A tryptophan on one of the target's strands, with a phenylalanine beside it, formed the landmark of this site on a DUF2199 domain-containing protein. The starting design, a 66-residue minibinder, laid a loop and its first helix against that aromatic patch, paired a short strand with the target's backbone elsewhere, and reached further contacts through its last loop and helix.

Target sequence: MSDNIKFKCSCCGEIHEEWPALTFISPDNYNCLSEEDKKSIGYIDSDFCTINHSDQIDRFIRCTLTQKVNDHCEDLEYGLWVSLSEKSYVDYEKNFNNECEEKGYFGWLCNDIIDYDFSESIPMNVITRNDGQRPELIPHKDFDHPFVKDYYNGISKKEAERRISNMLEIVNKNEIENEEAKKRKWWKIW

Starting design: RRRRPARVQQMDLEEFREFMANGGSTADEDVVEVDDDVLEDNPLLGAPYNKKGLTDEELLAEFLAR

All structures and effects on binding here were computed, not measured. Each design was made by mutating the best design so far and was compared with it.

For the Thr26 to Ser design, binding was expected to be far weaker than the starting design's. This binder loop residue had only grazed the target's Glu120, yet with serine no reliable pose emerged. The contacts did not explain why one methyl group mattered so much, and threonine stayed.

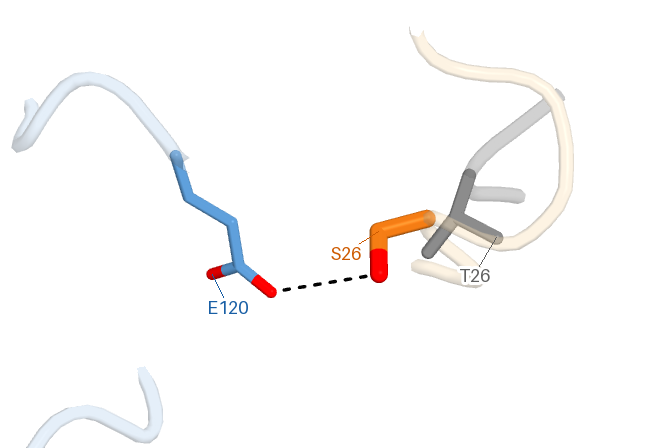
Thr26 to Ser near the target's Glu120, with the old side chain gray, the new one orange and target residues blue. Here and below, any dashes link polar atoms that lie close in one sampled model; the description keeps to bonds found in a majority of the models.

Carrying Glu29 to Arg and Asn42 to Glu, the binder was predicted to fall far short of the starting design. Arg29 lost a hydrogen bond to the target's Ser121. Asn42, in the binder's second helix, had hydrogen-bonded to the target's Ile25, Ser26 and Asp28, whereas glutamate merely rested against Ile25 and Asn31. A carboxylate cannot donate hydrogen bonds as an amide does, which may have contributed. Neither mutation was kept.

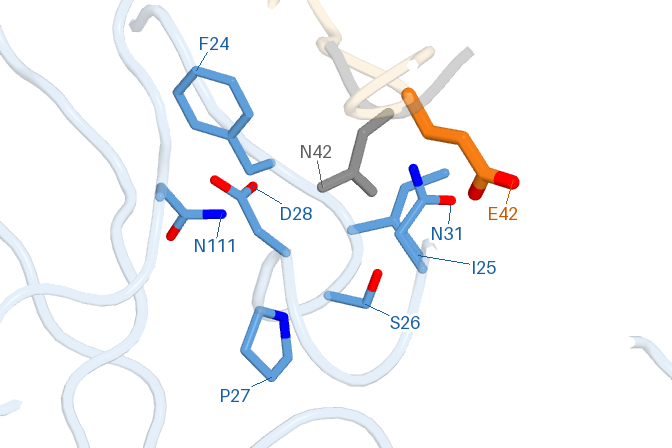
Asn42 to Glu among the target's Ile25, Ser26, Asp28 and Asn31.

The computed verdict on Gln9 to Leu was strongly detrimental. The binder's loop glutamine had lain against the target's Trp108 and Ser121, and the leucine design could not be placed with confidence. Extra hydrophobicity beside the tryptophan apparently did not substitute for glutamine's shape or polar tip, so glutamine remained.

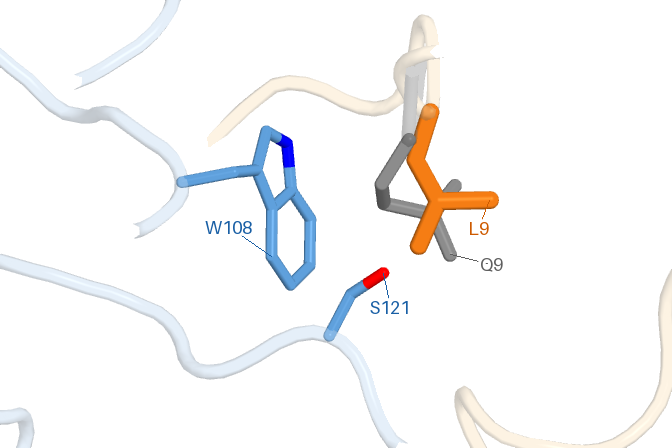
Gln9 to Leu beside the target's Trp108 and Ser121.

Arg4 to Thr with Leu45 to His was predicted to lower affinity sharply. Arg4, in the binder's first strand, had formed salt bridges with the target's Asp28 and Asp112. Leu45, in its third strand, had nestled against the target's Pro20, Met167 and Leu168, a greasy surface probably ill suited to histidine. No dependable pose remained, the two effects could not be separated, and both mutations were dropped.

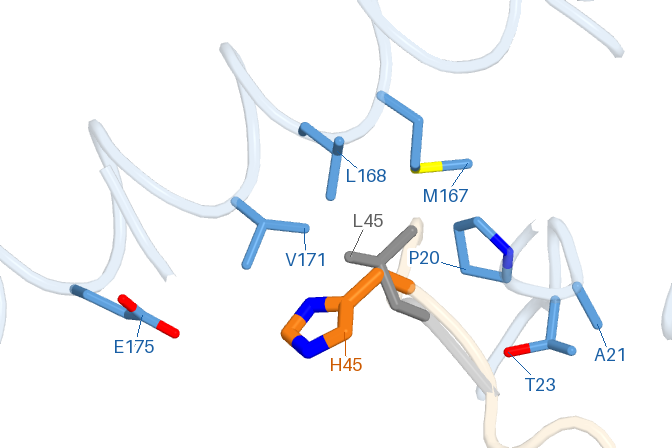
Leu45 to His by the target's Pro20, Met167 and Leu168.

Modelled binding strength for Arg4 to Leu seemed about level with the starting design's. Leucine gave up both salt bridges but still touched the target's Asp28 and added Cys32, while contacts around the binder's Arg7 and Val8 rearranged. The charge therefore looked dispensable, perhaps because nonpolar packing compensated. With no clear gain, the starting design stood.

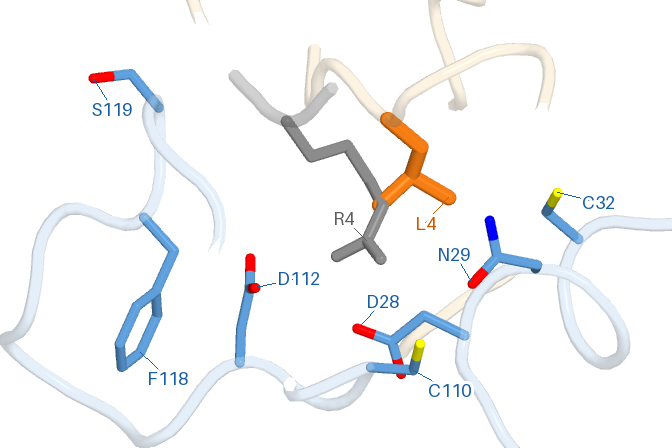
Arg4 to Leu near the target's Asp28, Cys32 and Asp112.

Once the binder acquired Arg3 to Lys, the complex was predicted to be more stable. Both side chains, in the first strand, only brushed the target's loop around Phe118 and Ser119. Elsewhere, the binder's Ala27 gained a backbone hydrogen bond to the target's Glu120 and its Leu64 met the target's Trp186, while its Met20 eased off the target's Phe143. The benefit may thus have been indirect. This became the best design so far, and Lys3 was carried forward.

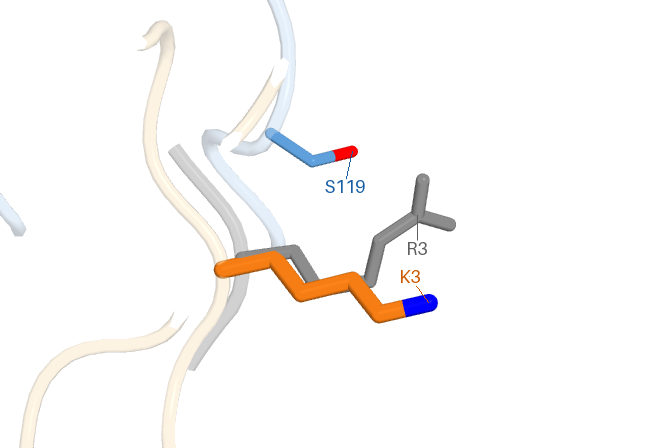
Arg3 to Lys beside the target's Ser119.

For Pro5 to Arg with Leu60 to Ile, expected binding was far weaker than that of the Lys3 design. Binder position 5 traded packing against the target's Ser119 and Glu120 for a hydrogen bond to Ser121, and position 60, in the third helix, lost its hold on the target's Trp186. Losing either proline's rigidity or the helix contact could have been responsible. Both mutations were discarded.

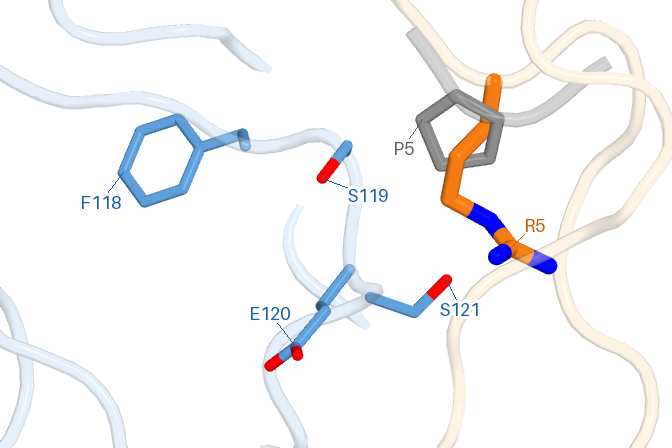
Pro5 to Arg along the target's Ser119, Glu120 and Ser121.

The binder carrying Asn42 to His greatly underperformed the best design so far in predicted binding. Histidine still lay against the target's Phe24 and Asn31 and hydrogen-bonded to Asp28 and Asn31, but the bonds to Ile25 and Ser26 disappeared. The ring probably could not fit this stretch of backbone as the smaller amide had. Asparagine was retained.

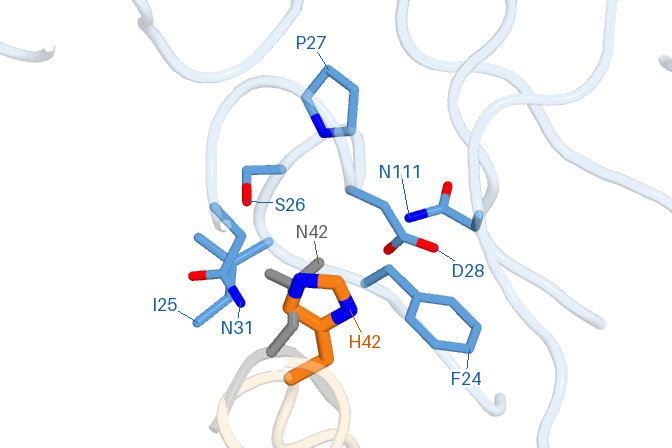
Asn42 to His among the target's Phe24, Ile25, Ser26, Asp28 and Asn31.

Arg4 to Asn with Glu29 to Gln received a computed verdict of strongly detrimental. Asn4 scarcely reached the target's Asp28, offering neither arginine's salt bridge nor the packing seen with leucine. Gln29 still hydrogen-bonded to the target's Ser121, but no longer to its backbone, and the binder's Pro5 slipped off the same loop. Either mutation might have done the damage, and neither was kept.

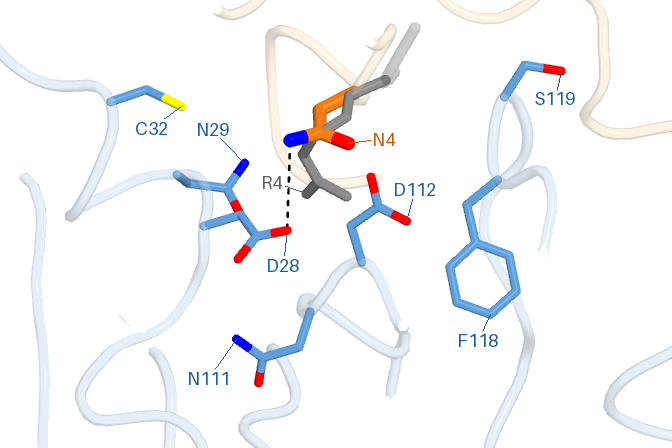
Arg4 to Asn near the target's Asp28, Asp112 and Phe118.

The design combining Glu29 to Leu and Leu45 to Phe was predicted to lose a great deal of affinity. Leucine's side chain could not hydrogen-bond to the target's Ser121. Phe45 stayed on the target's Pro20, Met167 and Leu168, gaining Leu22 and losing Trp187. Because the ring appeared to be accommodated, the missing polar contacts were a plausible cause, though not an isolated one. The pair was set aside.

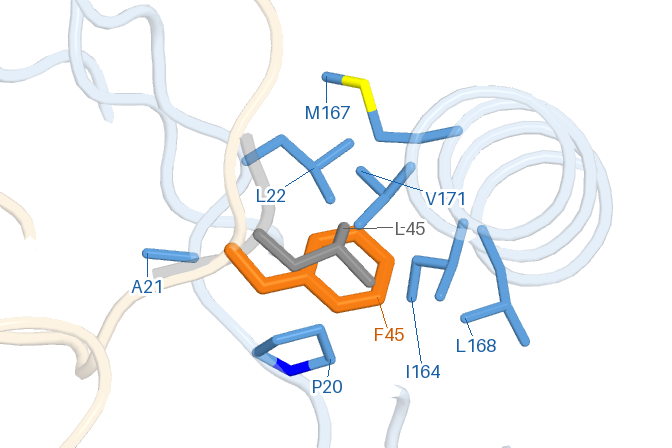
Leu45 to Phe by the target's Pro20, Leu22, Met167 and Leu168.

With Arg2 to His and Lys52 to Phe, modelled binding seemed far lower than for the best design so far. Arg2 had made a salt bridge with the target's Asp112. Lys52, in the binder's last loop, had stretched along the target's Tyr92, Phe96 and Gln133 and hydrogen-bonded to the Phe96 backbone. Rings replaced two long, flexible cations, no convincing pose resulted, and neither mutation went forward.

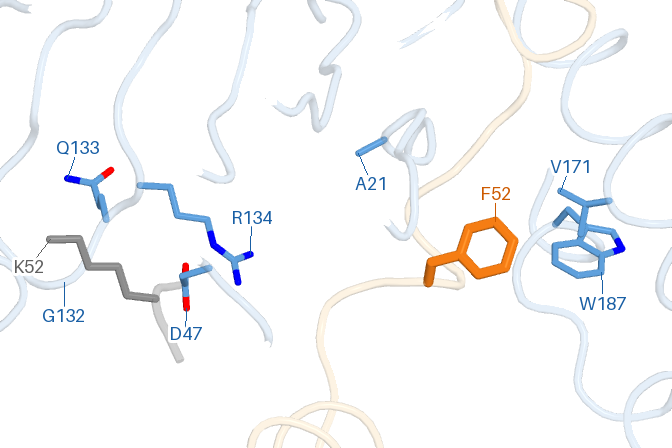
Lys52 to Phe, laid onto the earlier design's pose, near the target's Gly132, Gln133 and Arg134.

After Val8 to Gln, the complex was predicted to be much less stable. This loop valine had sat against the target's Asp58 and Phe60. Glutamine kept both, added the target's Ser83 and made a backbone hydrogen bond to Gln56, but the pose shifted and the binder's Arg2 and Pro5 lost contacts. The longer side chain seemed to gain locally at its neighbours' expense, so valine stayed.

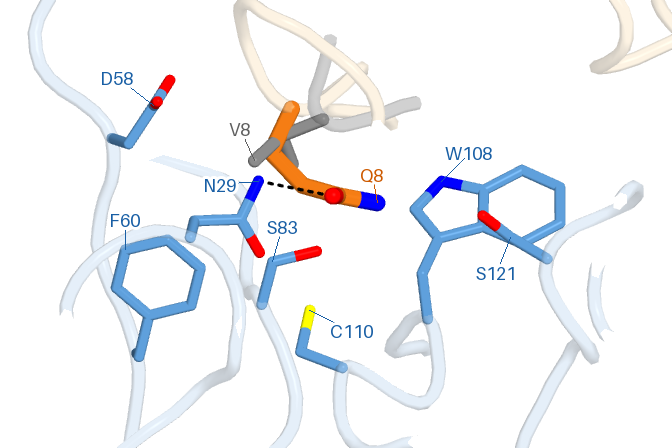
Val8 to Gln beside the target's Asp58, Phe60 and Ser83.

For Met20 to Leu with Glu29 to Ser, binding was expected to be weaker than in the best design so far. Position 20, in the binder's first helix, was marginal to the interface before and after. Ser29, presumably too short, lost the target's Ser121, and the binder's Thr26 came away from the target's Trp108, Glu120 and Phe143. Glu29 may have braced that loop, although this pair could not establish it. Both mutations were dropped.

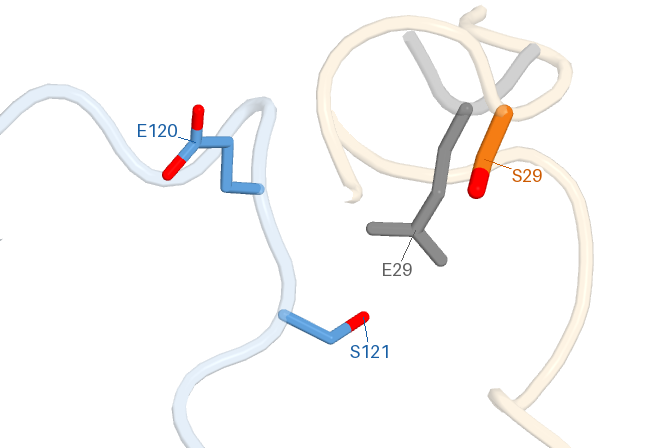
Glu29 to Ser near the target's Glu120 and Ser121.

Carrying Lys51 to His, the binder was predicted to trail the best design so far by a wide margin. This loop lysine had only skimmed the target's Gly132 and Arg134, yet the histidine design found no reliable placement. The contacts offered no explanation, and lysine remained.

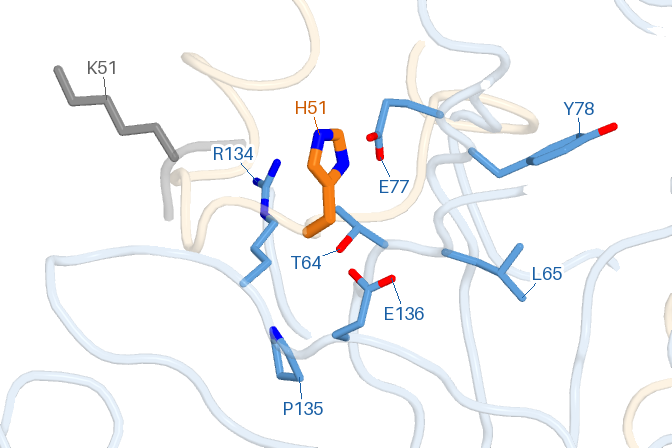
Lys51 to His, laid onto the earlier design's pose, near the target's Thr64, Glu77 and Arg134.

The computed verdict on Asp41 to Ala with Asn42 to Glu was detrimental. Ala41 exchanged a hydrogen bond to the target's Asn31 for contact with Phe24. Glu42 preserved the backbone pairing with the target's Ile25 but lost the bonds to Ser26 and Asp28. Every replacement of Asn42 had given up the target's Ser26, suggesting that this interaction mattered. Neither mutation was adopted.

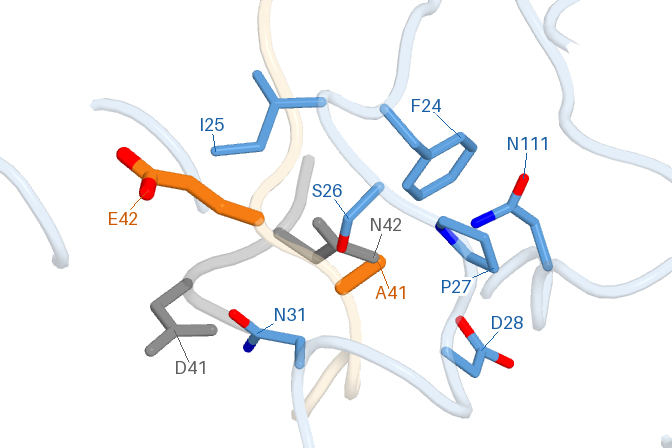
Asp41 to Ala and Asn42 to Glu among the target's Phe24, Ile25, Ser26, Asp28 and Asn31.

Leu13 to Val with Asp56 to His was predicted to reduce affinity greatly. Leu13, in the binder's first helix, had leaned on the target's Phe106. Asp56, in its third, had hydrogen-bonded to the target's Thr23 and formed a salt bridge with Arg62. Valine's shorter reach and the missing negative charge were both plausible causes, but there was no trustworthy pose to inspect. Both mutations were rejected.

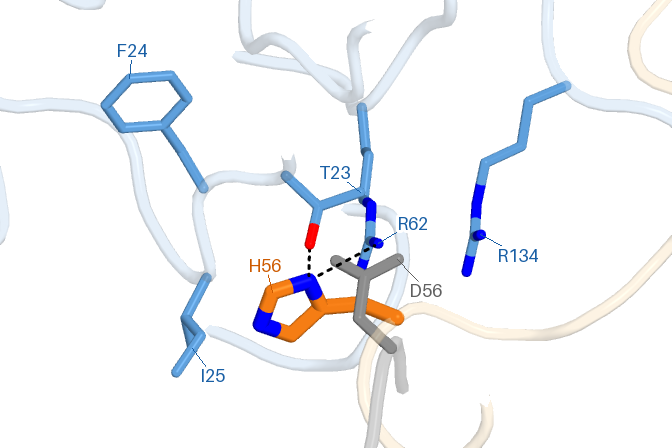
Asp56 to His beside the target's Thr23 and Arg62.

Modelled binding for Lys52 to Ser seemed far lower than for the best design so far. Serine lost the target's Tyr92, Phe96, Gly132 and Gln133, and the binder's neighbouring Gly53 and Leu54 lost backbone hydrogen bonds to the target's Asp47 and Arg134. Lysine's long chain and terminal amine appeared to anchor the whole loop, and it was kept.

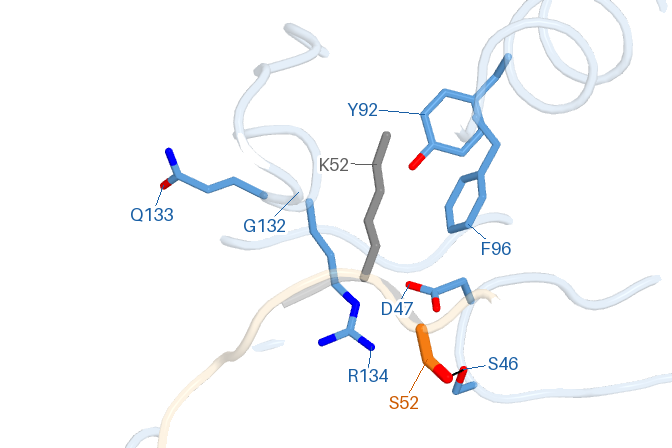
Lys52 to Ser among the target's Tyr92, Phe96, Gly132 and Arg134.

Once the binder acquired Pro43 to Met and Asn50 to Gln, the complex was predicted to be more stable. Met43, in the third strand, kept proline's contacts with the target's Phe24, Met167 and Ile170 and also reached Ile114. Gln50, in the following loop, stayed on the target's Thr64 and gained hydrogen bonds to Arg134, including one between backbones. The binder's Asp41 and Asn42 gave up some contacts. Extra reach may have helped at either position, but neither mutation was tested alone. Both were kept.

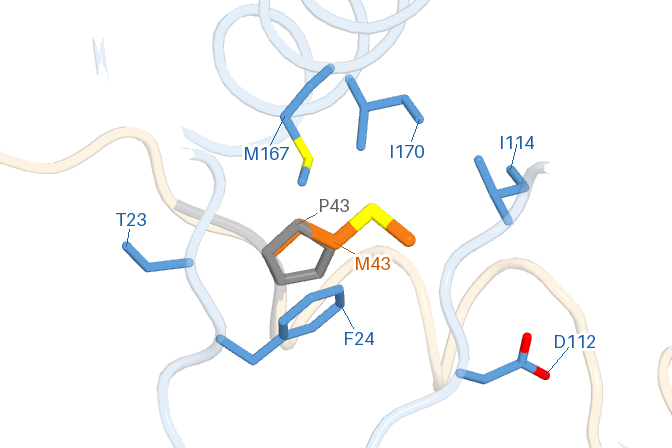
Pro43 to Met among the target's Phe24, Ile114, Met167 and Ile170.

The best design overall thus carried Arg3 to Lys, Pro43 to Met and Asn50 to Gln. It was predicted to bind far better than the starting design, with a confidently modelled interface.

Final design: RRKRPARVQQMDLEEFREFMANGGSTADEDVVEVDDDVLEDNMLLGAPYQKKGLTDEELLAEFLAR

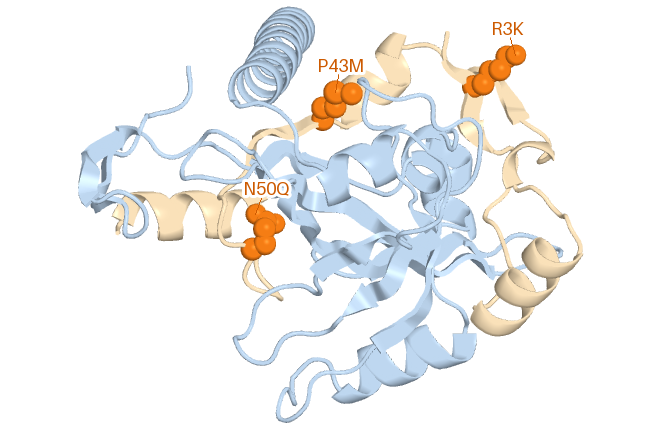
The whole final complex, with the target pale blue, the binder pale orange and side chains that differ from the start as orange spheres.

The predictions favored a binder anchored at several separate places. Single mutations argued most clearly for a small amide at binder position 42, bonded to the target's Ser26 and Asp28, and for a long lysine at 52, reaching the target's Phe96. They also favored compact valine at 8, against the target's Phe60, and glutamine at 9, beside the target's Trp108. The binder's Met11, Leu13 and Phe16 covered the aromatic patch, and its Leu44 and Gly46 paired with the target's backbone, though none of these was tested alone.

Paired mutations gave more tentative support to glutamate at binder position 29, methionine at 43, leucine at 45, glutamine at 50 and aspartate at 56. Position 4 accepted arginine or leucine, and position 3 did better with lysine. The predictions disfavored a ring or an acid at 42, a short side chain at 52, and added contacts that came with a shifted pose. They also warned against treating light contact as freedom to mutate, since serine at 26 and histidine at 51 each carried a large predicted cost.